# Mutations at the interface of a minibinder with a Vibrionaceae AAA family ATPase

The surface covered by the binder was a largely helical patch on a Vibrionaceae AAA family ATPase, where aliphatic side chains and a tyrosine lay among polar and acidic residues. The 70-residue minibinder met it with four β-strands. All structures and effects on binding were computed, not measured.

Target sequence: MPKIIFVSGVHGVGKSTLCGKLSEKFRWSHYSCSDLIKENSDYVEGTKLVSSADKNQQALLIGLSQLTEEVVLLDGHFCLLNDEEQVIELSFEVFDAISPSAILLVTCEEETIHQRLKQRGGHVISLDKLAELQKHEILRSKHYSSQSNCKLFDYRSPNPCADLMLDLRTCV

Starting binder sequence: SEREEVIKFFEKIMEERGIEVYVLKISKLGRYWLFKIKPKDDLNLEIQVIIKNEDGKFKLVSINSKRLPQ

Each mutant was built on, and compared with, the best design so far, termed the incumbent. Residues belong to the binder unless labelled as the target's.

## 1. S27P/R31P/I63P

S27 in strand 1 rested against target S65, loop residue R31 formed a salt bridge with target E93, and I63 in strand 4 grazed target T47. The mutant ranked far lower than the starting design. It could not be placed reliably on the target, possibly because proline, lacking a backbone NH, disrupted the two strands.

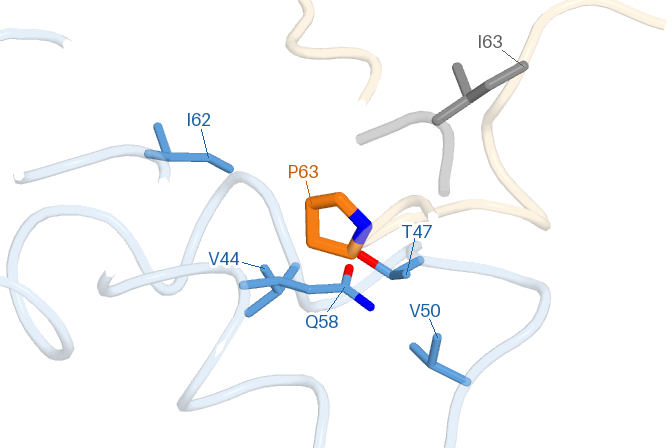
I63P is overlaid on the earlier pose, with the old side chain gray, the new one orange and target residues, including T47 and Q58, blue. Each close-up shows one of several predicted models, with close polar atoms joined by dashes; the text follows the consensus of the predictions, so the two can differ.

## 2. S62G

In strand 4, S62 hydrogen-bonded to target Q58. Glycine was predicted to boost binding and was carried forward. G62 made only marginal contact with that glutamine, so the contacts did not explain the gain.

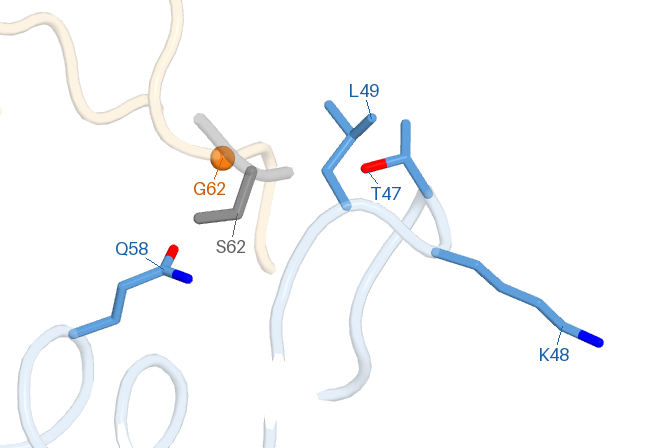
S62G is shown with target T47, K48, L49 and Q58.

## 3. L29F/I37V/K52R

L29 in strand 1 lay against target M1, L61, L64 and S65. I37 in strand 2 had no persistent target contact, and K52 in strand 3 paired with target E93. The calculation strongly disfavored the combination. F29 lost target M1, R52 kept the salt bridge, and V37 stayed off the interface. The larger ring may have fitted poorly, although this mutant did not isolate it.

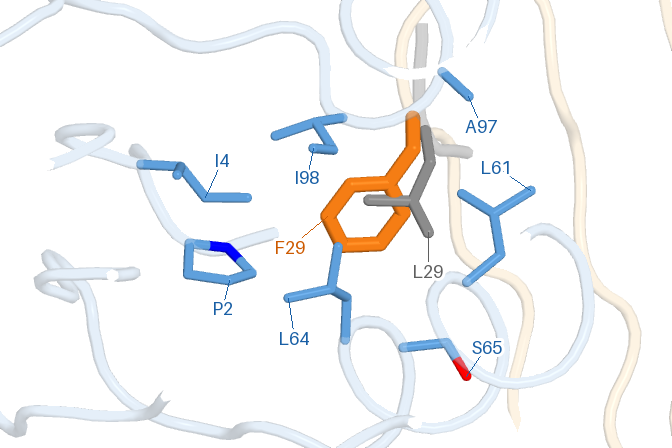
L29F is shown among target L61, L64, S65 and A97.

## 4. N64F

N64 in strand 4 touched target Y43 and hydrogen-bonded to target Q58. Its replacement ranked lower. F64 contacted target Y43, E45, V50 and Q58, while binder Q48 gained a hydrogen bond to target Y43. In this background, the added packing perhaps failed to repay the loss of asparagine's hydrogen bond.

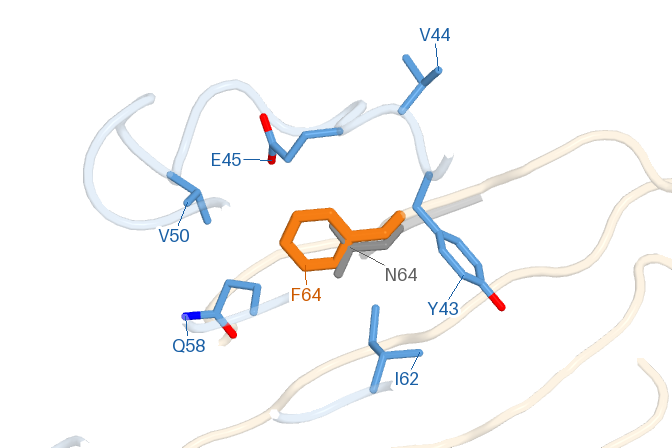
N64F appears beside target Y43, E45, V50 and Q58.

## 5. Q48F

Q48 in strand 3 sat against target Y43 and I62. The mutation was computed to be favorable and joined S62G in the incumbent. F48 kept both contacts and reached target Q66, although K66 lost a salt bridge to target D42. An aromatic ring probably complemented the tyrosine and isoleucine better than a polar amide did.

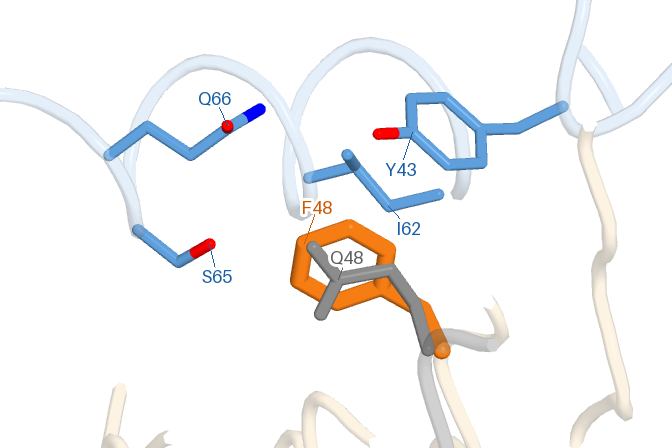
Q48F is drawn with target Y43, I62, S65 and Q66.

## 6. L29F

L29, still contacting target M1, L61, L64 and S65, was now mutated alone. Phenylalanine was predicted to diminish binding. It retained the same partners, while Y32 lost its packing against target E93. The site seemed to suit a branched aliphatic side chain better than a flat, bulkier ring.

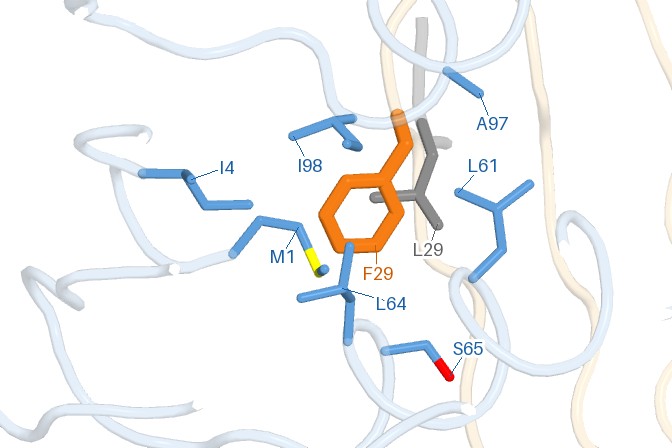
L29F is shown with target M1, L61, L64 and S65.

## 7. R31V/F48R/K66Y

R31 grazed target D96, F48 covered target Y43, I62 and Q66, and K66 in strand 4 lay along target D42 and Y43. This mutant ranked much worse. V31 had no stable partner, R48 hydrogen-bonded to target Y43 and Q66, and Y66 kept the lysine's neighbors. E46 and the backbone of binder S65 lost contacts with target Y43, and E54 approached the like-charged target E93. Charge repulsion and removal of the F48 ring may both have contributed.

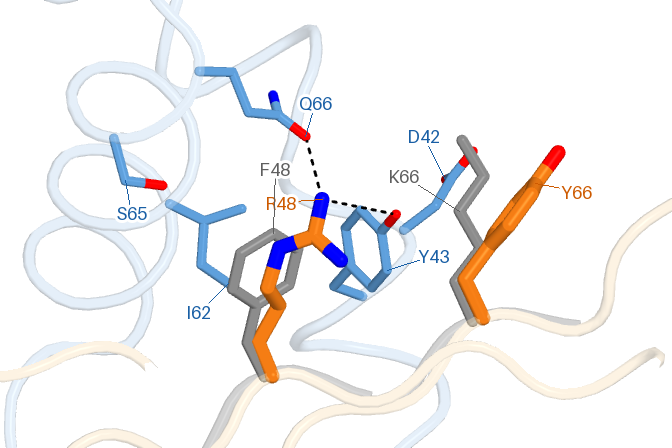
F48R/K66Y is shown against target D42, Y43, I62 and Q66.

## 8. L34D

From strand 2, L34 pressed against target L61 and I62. Aspartate was computed to be highly unfavorable. It gave up both contacts and hydrogen-bonded to target S65, probably poor compensation for placing a charge beside a hydrophobic patch.

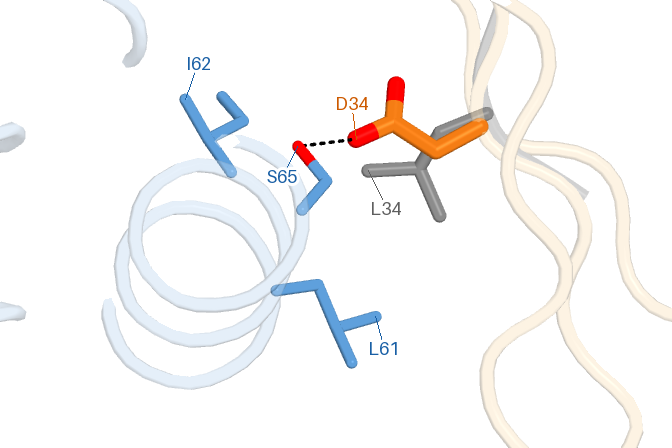
L34D appears with target L61, I62 and S65.

## 9. I50M/V61S/K66Y

I50 in strand 3 and V61 in strand 4 both touched target Q58, while K66 adjoined target D42 and Y43. Together, the mutations were predicted to diminish binding sharply. M50 added target L61, S61 only skimmed the surface, and Y66 kept the same partners. N64 lost its hydrogen bond to target T47. Looser packing at position 61, or the loss of a positive charge near target D42, could have been responsible.

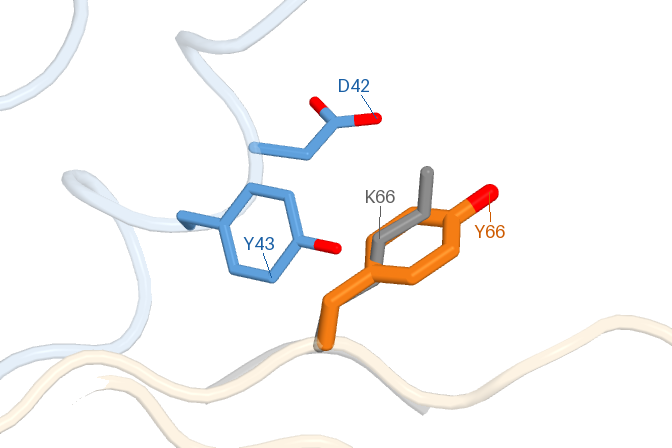
K66Y is drawn beside target D42 and Y43.

## 10. R31S

Loop residue R31 made only glancing contact with target D96. The serine mutant ranked about level with the incumbent, which was retained. S31 had no lasting target contact, suggesting that arginine had contributed little. Y32 again lost its packing against target E93, so that loss alone was unlikely to explain other outcomes.

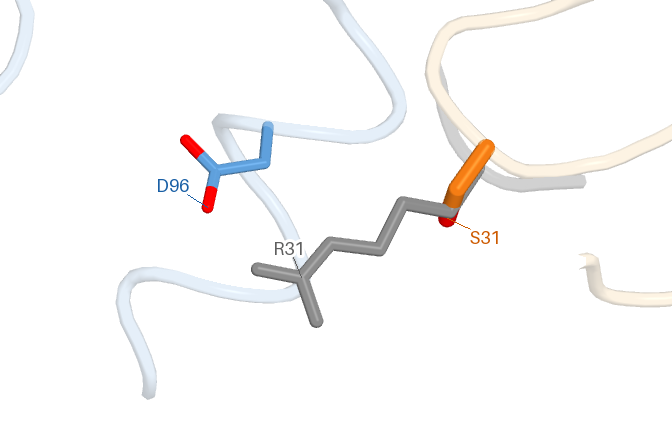
R31S is shown with target D96.

## 11. L34V/F48Q/G62S

L34 contacted target L61 and I62, F48 met target Y43, I62 and Q66, and G62 brushed target Q58. The mutant was heavily disfavored by the calculation. V34 touched only target S65, Q48 lost target Q66, and S62 regained its hydrogen bond. Reversing two favorable mutations plausibly accounted for much of the decline.

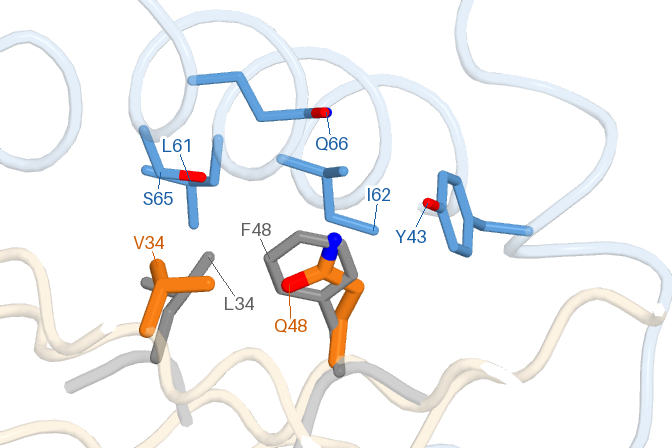
L34V/F48Q appears with target Y43, L61, I62, S65 and Q66.

## 12. L29K

L29 occupied the mostly nonpolar site formed by target M1, L61, L64 and S65. With lysine there, the design ranked worse. K29 contacted target M1, I4, I98 and S99 and hydrogen-bonded to the backbone of target P2. These contacts apparently did not make up for leaving the two target leucines.

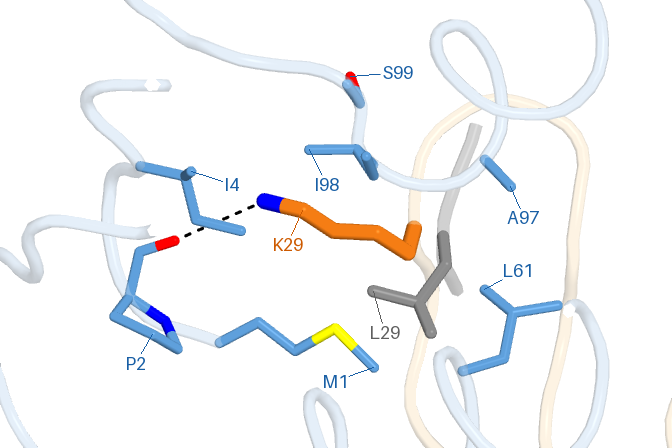
L29K is shown among target M1, P2, I4, I98 and S99.

## 13. S27T/L34V/F48Y

S27 lightly touched target S65, L34 rested on target L61 and I62, and F48 on target Y43, I62 and Q66. Predicted binding was essentially unchanged, and the incumbent stood. T27 packed against target M1 and S65, V34 shifted to target S65, and Y48 preserved the ring's packing while hydrogen-bonding to target Q66. I50 reached target L61, and I63 gained a backbone hydrogen bond to target G46, but E46 and N64 lost contacts. Gains and losses may have cancelled.

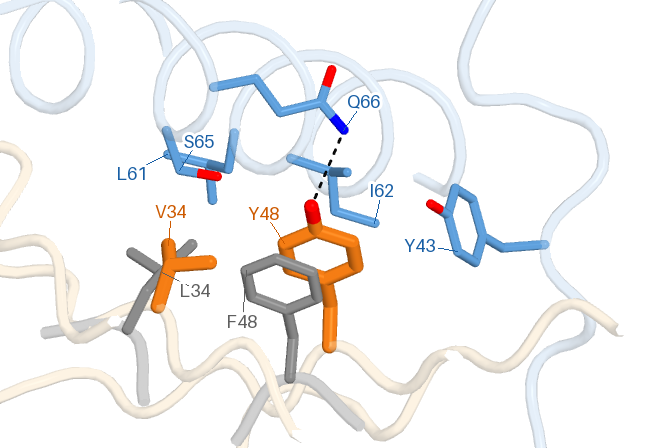
L34V/F48Y is drawn with target Y43, L61, I62, S65 and Q66.

## 14. Y32K/I63G/N64E

Y32 in strand 2 hydrogen-bonded to target Q57 and E93 and also touched target L61 and A97. I63 grazed target T47, while N64 lay against target Y43, V44 and I62 and hydrogen-bonded to target T47 and Q58. The mutant ranked far lower, and no reliable binding pose emerged. Two new interface charges and a flexible glycine within a strand were all plausible causes.

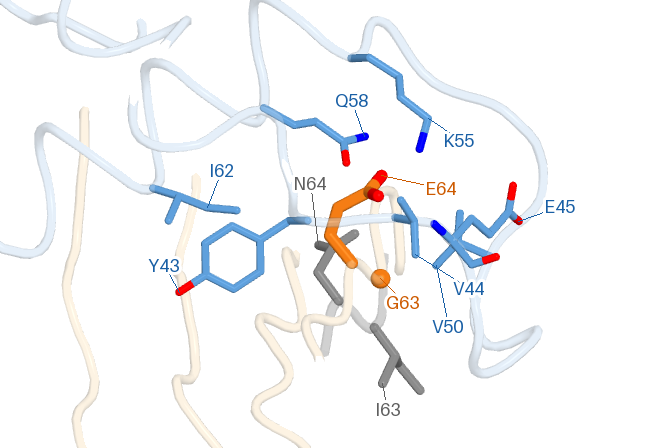
I63G/N64E is shown near target Y43, V44, Q58 and I62.

## 15. R17N/Y32F/N64F

R17 in helix 1 had no stable target contact. Y32 combined packing on target L61, E93 and A97 with hydrogen bonds to target Q57 and E93. N64 touched target Y43, V44 and I62 and hydrogen-bonded to target T47 and Q58. The calculation favored this mutant, which became the incumbent. Those hydrogen bonds disappeared, leaving F32 against target L61 and E93, and F64 against target Y43, V44 and Q58. L29 also reached target A97. Since N64F alone had been unfavorable before Q48F was adopted, its effect may have depended on context, or the accompanying mutations may have outweighed it.

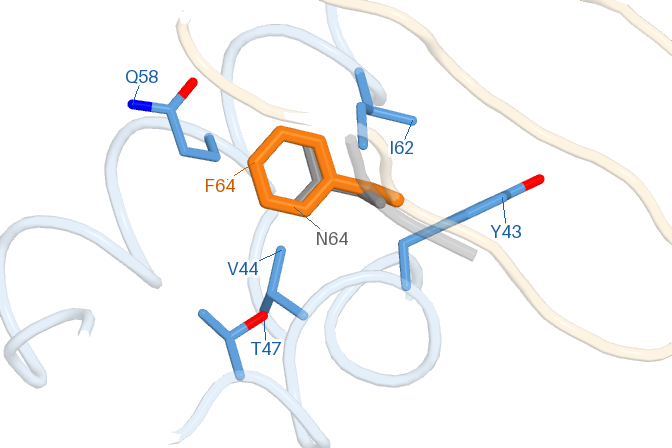
N64F appears with target Y43, V44, T47 and Q58.

## The final design and the target's preferences

The best design, R17N/Y32F/Q48F/S62G/N64F, ranked far higher than the start, and its interface was predicted with confidence.

Final binder sequence: SEREEVIKFFEKIMEENGIEVYVLKISKLGRFWLFKIKPKDDLNLEIFVIIKNEDGKFKLVGIFSKRLPQ

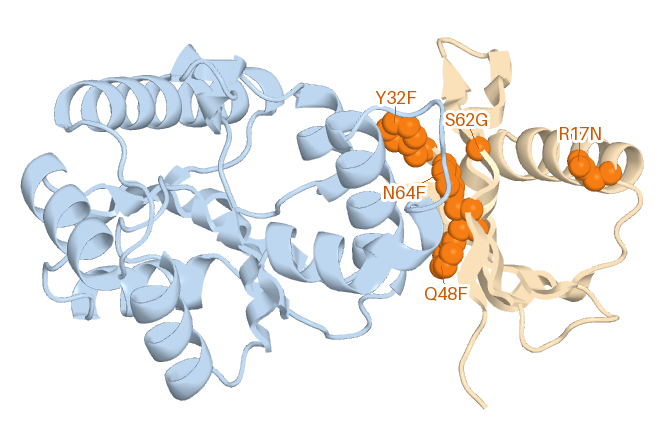
The final complex shows the target in pale blue and the binder in pale orange, with mutated side chains as orange spheres.

The predictions favored a nonpolar sheet face over target Y43, L61, I62 and L64. The clearest preferences were for leucine at binder positions 29 and 34, an aromatic ring at 48, and glycine over serine at 62. Phenylalanines at 32 and 64 were supported only in combination, together with R17N. Around this center, the best design kept I50 against target Q58, the K52 salt bridge to target E93, K66 beside target D42, and hydrogen bonds from E46 to target Y43 and from K25 to the backbone of target S65. Loop position 31 tolerated serine.

The calculations disfavored phenylalanine or lysine at 29 and aspartate at 34, as well as combinations that put prolines in the strands, glycine at 63, a charge at 48 or 64, or tyrosine at 66. New hydrogen bonds did not reliably improve predicted binding when they came at the expense of hydrophobic packing.